Designing a nanobody against a bacterial response regulator

Let us begin with an arginine. It sits on a strand of our target, a response regulator transcription factor from the Terrabacteria group, and offers a binder a positive tip, a long aliphatic stem and an accessible backbone. Every structure and binding effect here comes from computational prediction, with no laboratory test behind it.

Here is the target: MKLAAVVADLMMYSRIEAVASAAGAGLVRVDTPAELPPPGELDLVLIDWSARHPDWAKAIRGWLGSNTSARVIMFGQHTDLVAHREARAAGLGPMVARSKLISDLARLID

And here is the starting nanobody: QVQLVESGGGLVQPGRSLRLSCAASGYTFPIVYMAWYRQAPGKQRELVASIDFTDDTDYADSVKGRFTISRDNGKNTVYLQMNSLKPEDTAVYYCNVQNNNYWGQGTQVTVSS

Here is the predicted structure of the unmutated complex.
């Protein structure tokens, strides 16, 4: 299992890293979607949507391409209604709460 | 190779119900996001309902209270229960998985007298 985290907040990264390490999964951290490894090299990408730049939606859609099995999960603050709406409007699926991501992450990488 | 199979469409009278199924195959990982879209002739494809890996759901305003999305945990299958169907629900219904570009062939739902 190979993961990438698009996250600048080192506390959040540390929590993701702890779960990935416990599950024996590989993990790389990048600052922006443009720095992601090719989708064929990854199984799951976790994106801190609260740190999004206006170009991120287009970059993530371009990275996904037309036929990849790599999974993308965006996370952020559960009360940020604008962020939820923008993720959905970009066709990227829902944004999940940070605490929900951490509590469920081991199940996703098992 | 990911594959999507929609089923359960048909011709029904207004006020009746239909249940759509979407089965996704060709991978071993849990699906993190599944959604139903619909497209009527001459219109753009629109989101109808979605469910994520945490079972949080969302619905278009036009179907709230009438449609219910659900999933079979661990089987990568999603359902759309459509109650109190109206002529304006007539469309081809598509499922989509994992917030990527995989699309099935769709299933036709026709609601008419």
């Amino acid at each position: 299992m190979k993961l990438a985290a698009v996250v600048a907040d080192l506390m959040m990264y540390s929590r993701i890293e702890a779960v990935a390490s416990a599950a024996g999964a590989g993990l790389v951290r990048v600052d922006t979607p443009a720095e992601l490894p090719p989708p064929g090299e990854l199984d799951l990408v976790l994106i801190d949507w609260s740190a999004r730049h206006p170009d991120w939606a287009k970059a993530i859609r371009g990275w996904l391409g037309s036929n990849t099995s790599a999974r993308v999960i965006m996370f952020g603050q559960h009360t940020d209604l604008v962020a939820h709406r923008e993720a959905r409007a970009a066709g990227l699926g829902p944004m999940v709460a940070r605490s929900k991501l951490i509590s469920d992450l081991a199940r996703l990488i098992d | 190779q990911v594959q999507l199979v929609e089923s359960g469409g048909g011709l029904v009278q207004p006020g009746r119900s239909l249940r759509l199924s979407c089965a996704a195959s060709g991978y071993t990982f849990p699906i993190v996001y599944m959604a139903w879209y619909r497209q009527a002739p001459g219109k753009q494809r629109e989101l109808v309902a979605s469910i994520d890996f945490t079972d949080d759901t969302d619905y278009a305003d036009s179907v709230k209270g009438r449609f219910t999305i659900s999933r079979d945990n661990g089987k990568n299958t999603v359902y759309l229960q459509m109650n109190s169907l109206k002529p304006e629900d007539t469309a081809v219904y598509y499922c989509n998985v994992q917030n990527n570009n995989y699309w099935g062939q769709g299933t036709q739902v026709t609601v008419s007298s």

We number each chain sequentially, without an antibody numbering scheme, which makes that arginine target R71. The nanobody's CDR1 lies against it, CDR2 reaches toward target P94 and a helix beyond, and CDR3 meets target V72 and the loop around G65. All mutations are in the binder, and each variant is compared with its parent, the best design so far.

The modeled complex suggests that Y33N, in CDR1, loosens binding. The tyrosine rests on target G93 and P94, whereas the asparagine variant cannot be placed reliably. A small polar amide is probably a poor partner for proline's nonpolar ring.

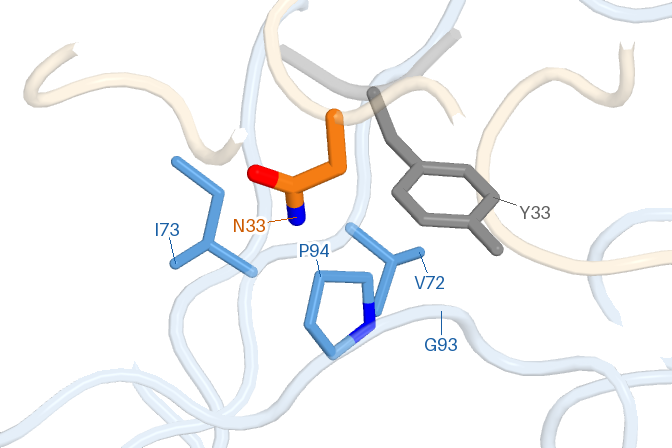
Y33N near target G93 and P94, with the old side chain gray, the new one orange and target residues blue. Throughout, dashed lines are the polar contacts of just the one model drawn; the description keeps to bonds found in a majority of the models.

The predicted effect of Q98N/N101P, in CDR3, is a reduction in binding. In the parent, binder Q98 grazes target R71, and binder N101 hydrogen-bonds to the backbone of target G65 and touches S66. The variant has no dependable pose. Proline lacks that amide and constrains a loop, but this pair cannot tell us which mutation is responsible.

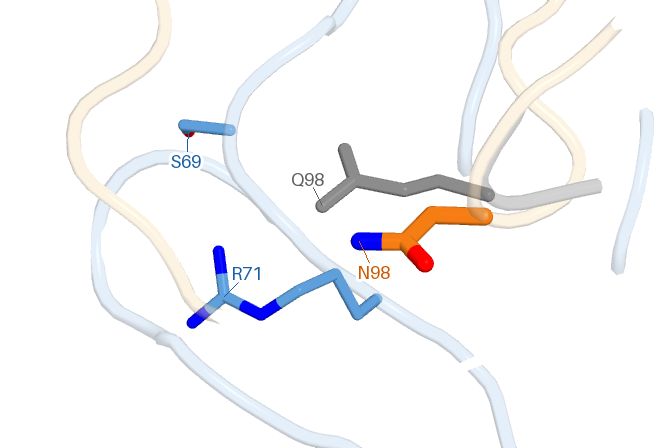
Q98N beside target S69 and R71.

For Y33F, the computed verdict is essentially unchanged binding. Phenylalanine covers target G93 and P94 just as tyrosine does, so the hydroxyl appears dispensable. We keep the tyrosine parent.

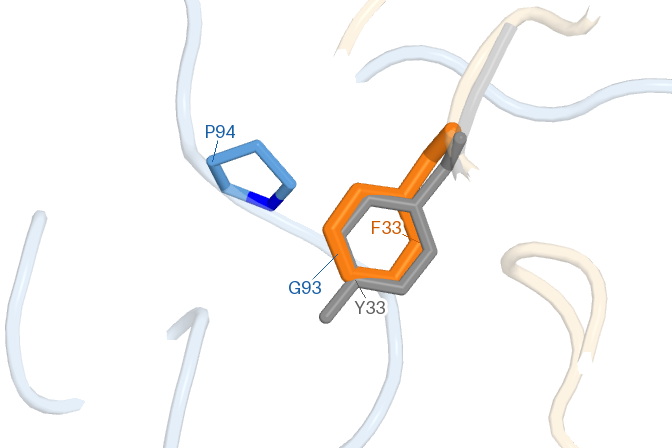
Y33F beside target G93 and P94.

With N100Q, in CDR3, the modeled association seems to improve, and this variant becomes the parent. Neither side chain holds a steady contact with the target at this stage, so the contacts leave the gain unexplained.

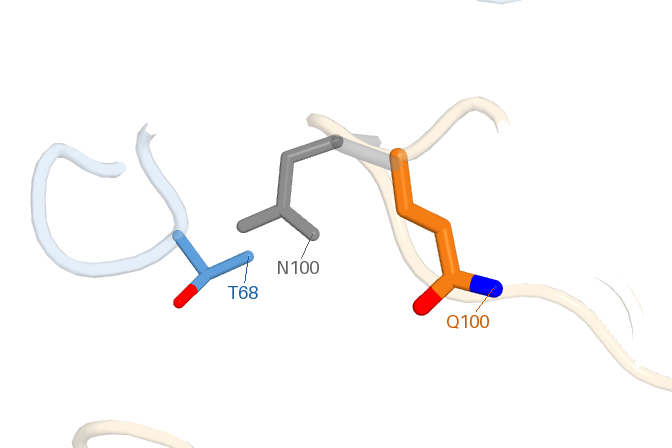
N100Q near target T68.

The model suggests that F29R, in CDR1, tightens binding greatly. In this parent, phenylalanine only brushes target R71. Arginine lies against both M1 and R71 and hydrogen-bonds to the backbone of target D110. The pose shifts, and binder V32 picks up target L108. A long chain with a hydrogen-bonding tip plausibly suits this partly polar spot, and we carry it forward.

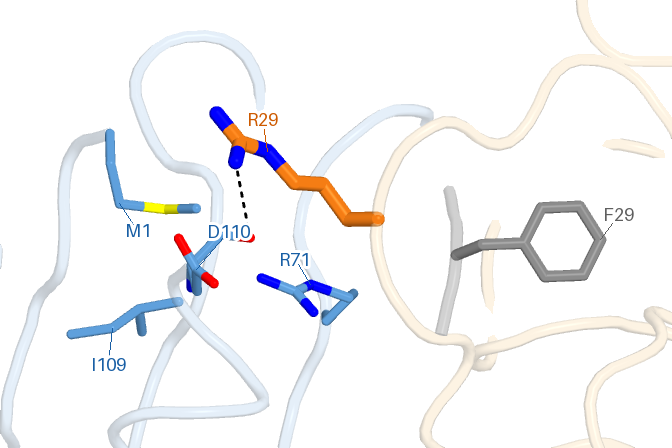
F29R among target M1, R71, I109 and D110.

The expected effect of D52L, in CDR2, is weaker binding. Aspartate touches target P94, and leucine touches both P94 and V96. Added nonpolar contact sounds attractive, yet it does not pay here, and the contacts do not say why.

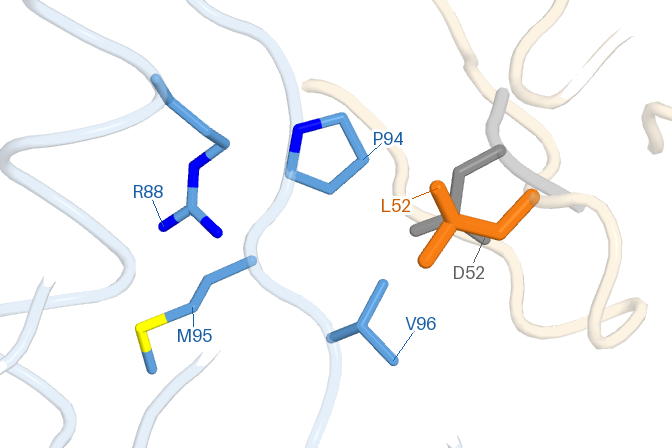
D52L near target R88, P94 and V96.

For V32S, in CDR1, the prediction is much weaker binding. Valine nestles among target I73, L108 and R71, and with serine no convincing complex emerges. The likely cost is putting a small hydroxyl where branched hydrocarbon meets a greasy surface.

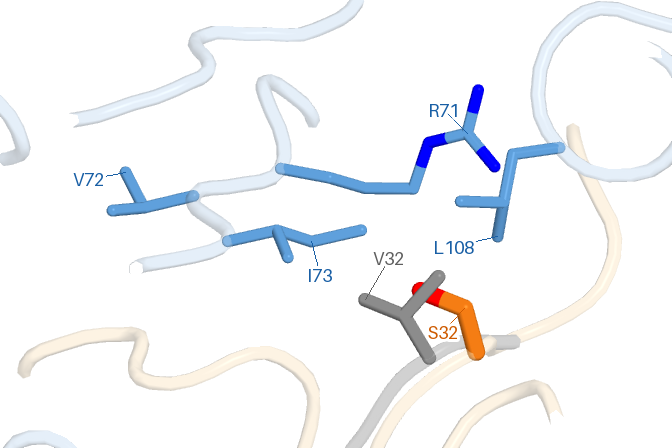
V32S among target R71, I73 and L108.

With F53K, in CDR2, the predicted association deteriorates sharply. The phenylalanine ring sits against target I73, V96, D104 and L108, while the lysine variant finds no trustworthy pose. Lysine might in principle pair with D104, but the patch is mostly hydrophobic and probably needs the ring's broad nonpolar face.

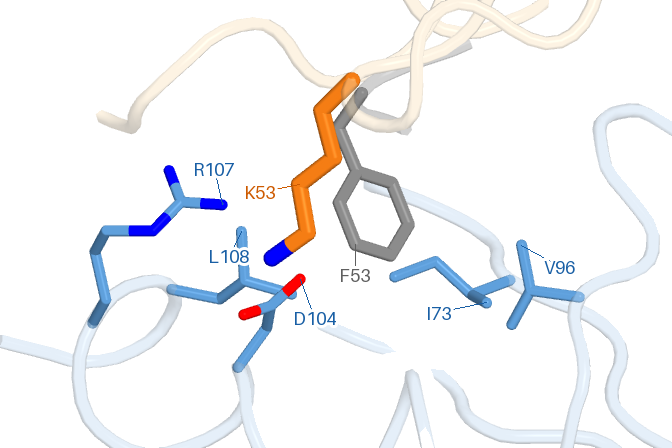
F53K among target I73, V96, D104, R107 and L108, with the variant laid onto the parent's pose.

The modeled complex suggests that Q98N, now on its own, tightens binding. Glutamine leans on target R71, asparagine hardly reaches it, and neighboring binder N99 gains a hydrogen bond to the backbone of target G93. The shorter chain may let CDR3 settle more closely, and we keep it. This also casts suspicion on the proline in the earlier pair, although that parent was different.

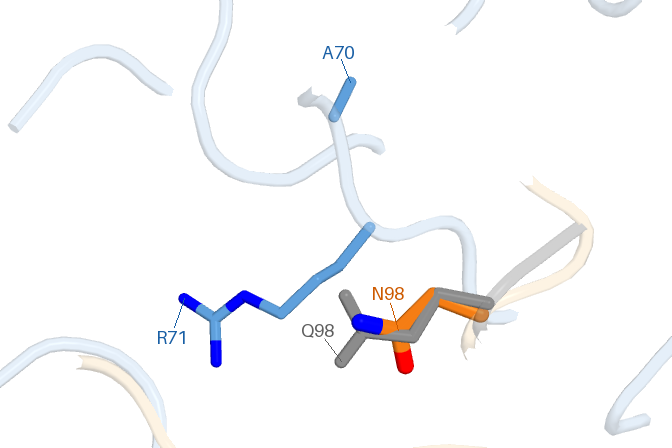
Q98N beside target A70 and R71.

The computed effect of T54Y/N101K, spanning CDR2 and CDR3, is a large reduction in binding. In the parent, binder T54 rests on target K100, and binder N101 skims target G65. The variant's placement is uncertain. Both replacements are bigger, and the lysine brings positive charge toward an arginine-rich face, but we cannot separate their effects.

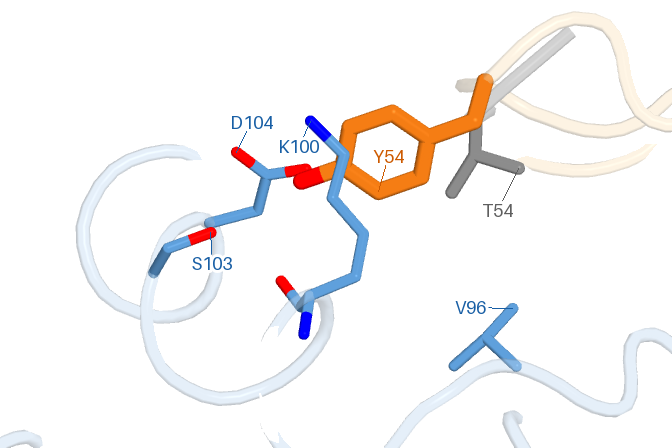
T54Y near target V96, K100 and D104, with the variant laid onto the parent's pose.

For D52E, the call is much weaker predicted binding. Aspartate sits against target P94, and glutamate leaves the model without a reliable pose. The charge is the same and the chain just one carbon longer, so fit probably matters at this position.

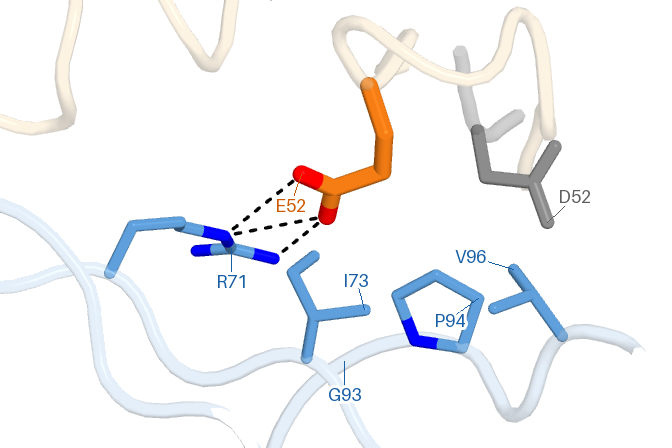
D52E near target R71, P94 and V96.

With the reversion R29F, the modeled association seems to deteriorate greatly. Arginine touches target M1 and R71, phenylalanine only R71, and the pose shifts. Some packing appears elsewhere, but binder P30 loses its backbone hydrogen bond to target R71, binder N99 its bond to target G93, and binder D58 its contact with target R88. Position 29 seems to influence how the whole nanobody sits.

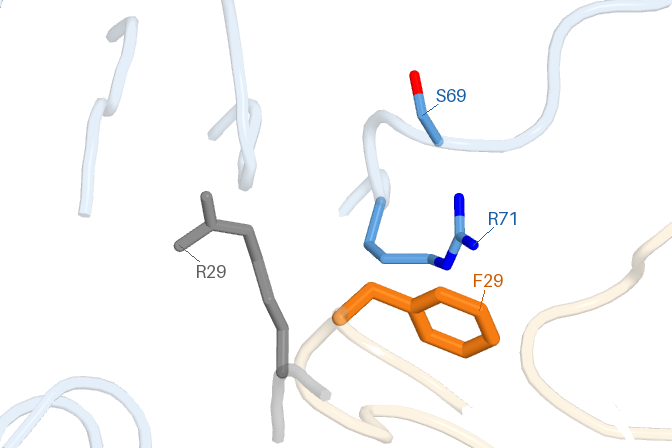
R29F near target S69 and R71, with the parent binder laid onto the new pose.

The model suggests that R29Y also loosens binding greatly. Tyrosine keeps no steady contact where arginine meets target M1 and R71. The pose moves, binder P30 and V32 lose their hold on target R71, and binder D52 leaves target P94. A hydroxyl on a rigid ring apparently cannot stand in for arginine's flexible reach and charge.

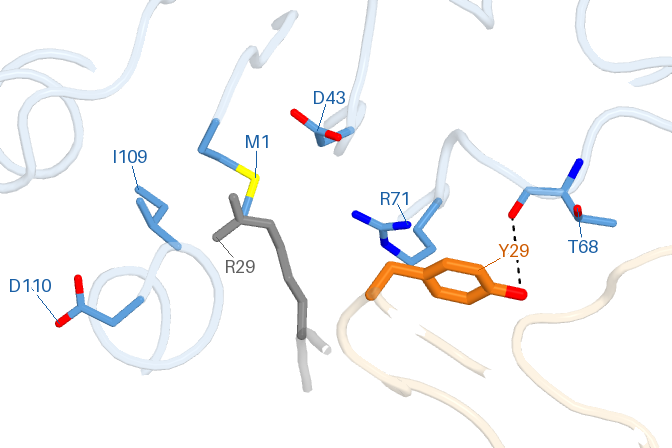
R29Y near target M1, D43, R71 and D110.

The predicted effect of Y33T/Y59K, in CDR1 and CDR2, is an improvement, and both mutations go forward. Threonine keeps the contact with target P94 but gives up G93. At binder position 59, a glancing tyrosine contact with target R88 becomes a backbone hydrogen bond. Meanwhile binder Y37, in the framework, gains hydrogen bonds to target R61 and the backbone of G91, and binder P30 leaves target L108. We cannot credit either mutation alone, but position 33 can evidently do without a ring. Perhaps threonine's methyl offers P94 something asparagine lacks.

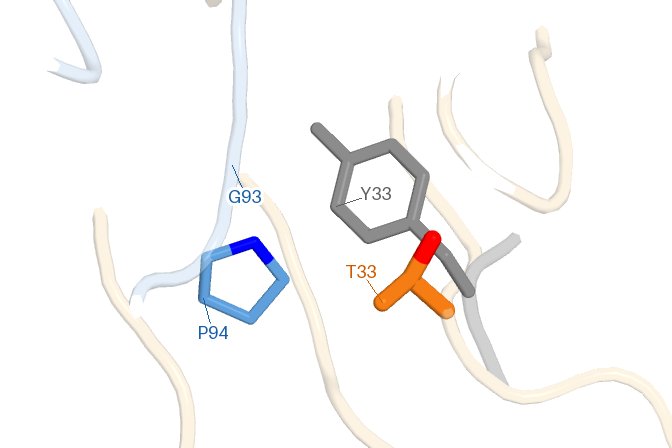
Y33T beside target G93 and P94.

For N98Y, the computed verdict is much weaker binding. In this parent, asparagine touches target R71 and shares a backbone-to-backbone hydrogen bond with V72. Tyrosine instead lies on target G93, and the pose shifts. Despite some new packing, binder V2, T33 and Y37 lose contacts with target T68, P94 and R61, respectively. Together with Q98N, this suggests a preference for a short side chain.

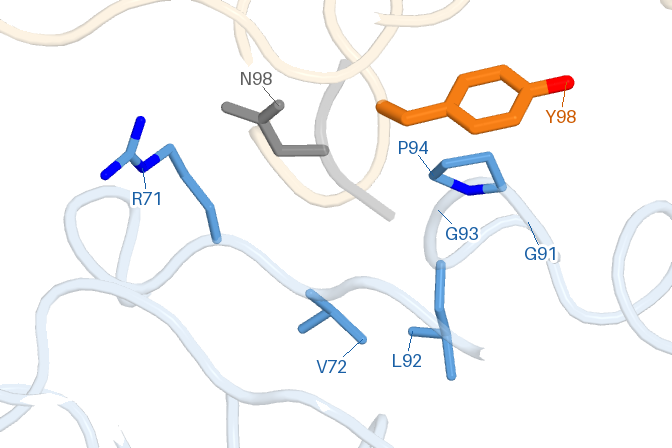
N98Y among target R71, V72, G93 and P94.

With D52T, the predicted association deteriorates. Aspartate now touches target P94 and V96, and threonine only P94. Binder T33 slips off P94, binder Y37 loses its hydrogen bonds to target R61 and G91, and the binder's own R71 comes near the like-charged target R107. New packing by binder P30 and T54 does not appear to compensate. Aspartate's size and charge together may help seat this loop.

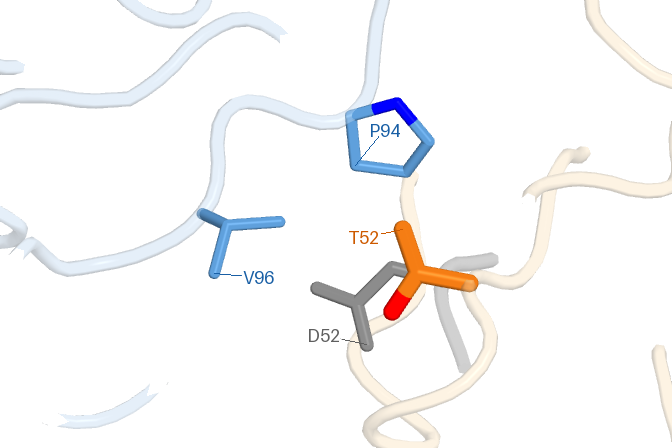
D52T beside target P94 and V96.

The modeled complex suggests that N99G/Q100N, in CDR3, loosens binding. Glycine retains a backbone bond to target R61 but loses asparagine's hydrogen bonds to the V72 and G93 backbones and its contact with L92. Binder Q100 by now bonds to target R61 and the backbones of T68 and A70, whereas asparagine only touches T68. Binder Y37 also loses its hydrogen bonds. Both mutations remove polar contacts, so either could contribute.

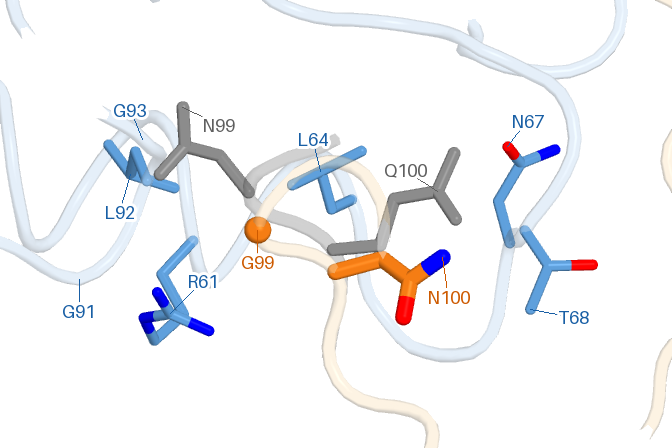
N99G/Q100N among target R61, T68, L92 and G93.

Our best design, then, carries F29R/Y33T/Y59K/Q98N/N100Q and is predicted to bind far better than the start, with a confidently modeled interface.

Its sequence is: QVQLVESGGGLVQPGRSLRLSCAASGYTRPIVTMAWYRQAPGKQRELVASIDFTDDTDKADSVKGRFTISRDNGKNTVYLQMNSLKPEDTAVYYCNVNNQNYWGQGTQVTVSS

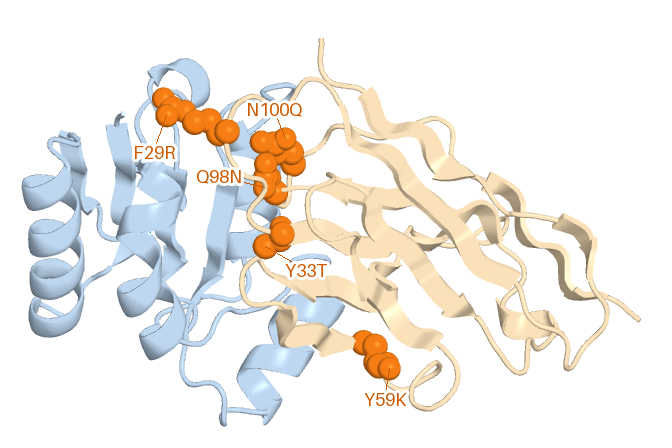
The final complex, with the target pale blue, the binder pale orange and side chains that differ from the start as orange spheres.

So what does this target want? The predictions favor a hydrophobic core, with binder V32 and F53 on the patch around target I73 and L108. Beside it they favor arginine at binder position 29, which in the final model touches target M1 and R71 and forms a salt bridge with D43. Against target P94, they favor aspartate at binder position 52 and accept an aromatic ring at 33, or threonine when accompanied by lysine at 59.

In CDR3, they favor the amides N98, N99 and Q100, which hydrogen-bond to the target's backbone, with N98 using its own main chain. Around the edge, binder D56 pairs with target K100, and binder D58 and D61 with target R88, although no variant tests those salt bridges.

At the binder's positions, the predictions argue against rings at 29, bulk at 98, serine at 32, lysine at 53, asparagine at 33, and leucine, glutamate or threonine at 52. They favor nonpolar side chains on the greasy patch, surrounded by polar ones of just the length to reach their partners.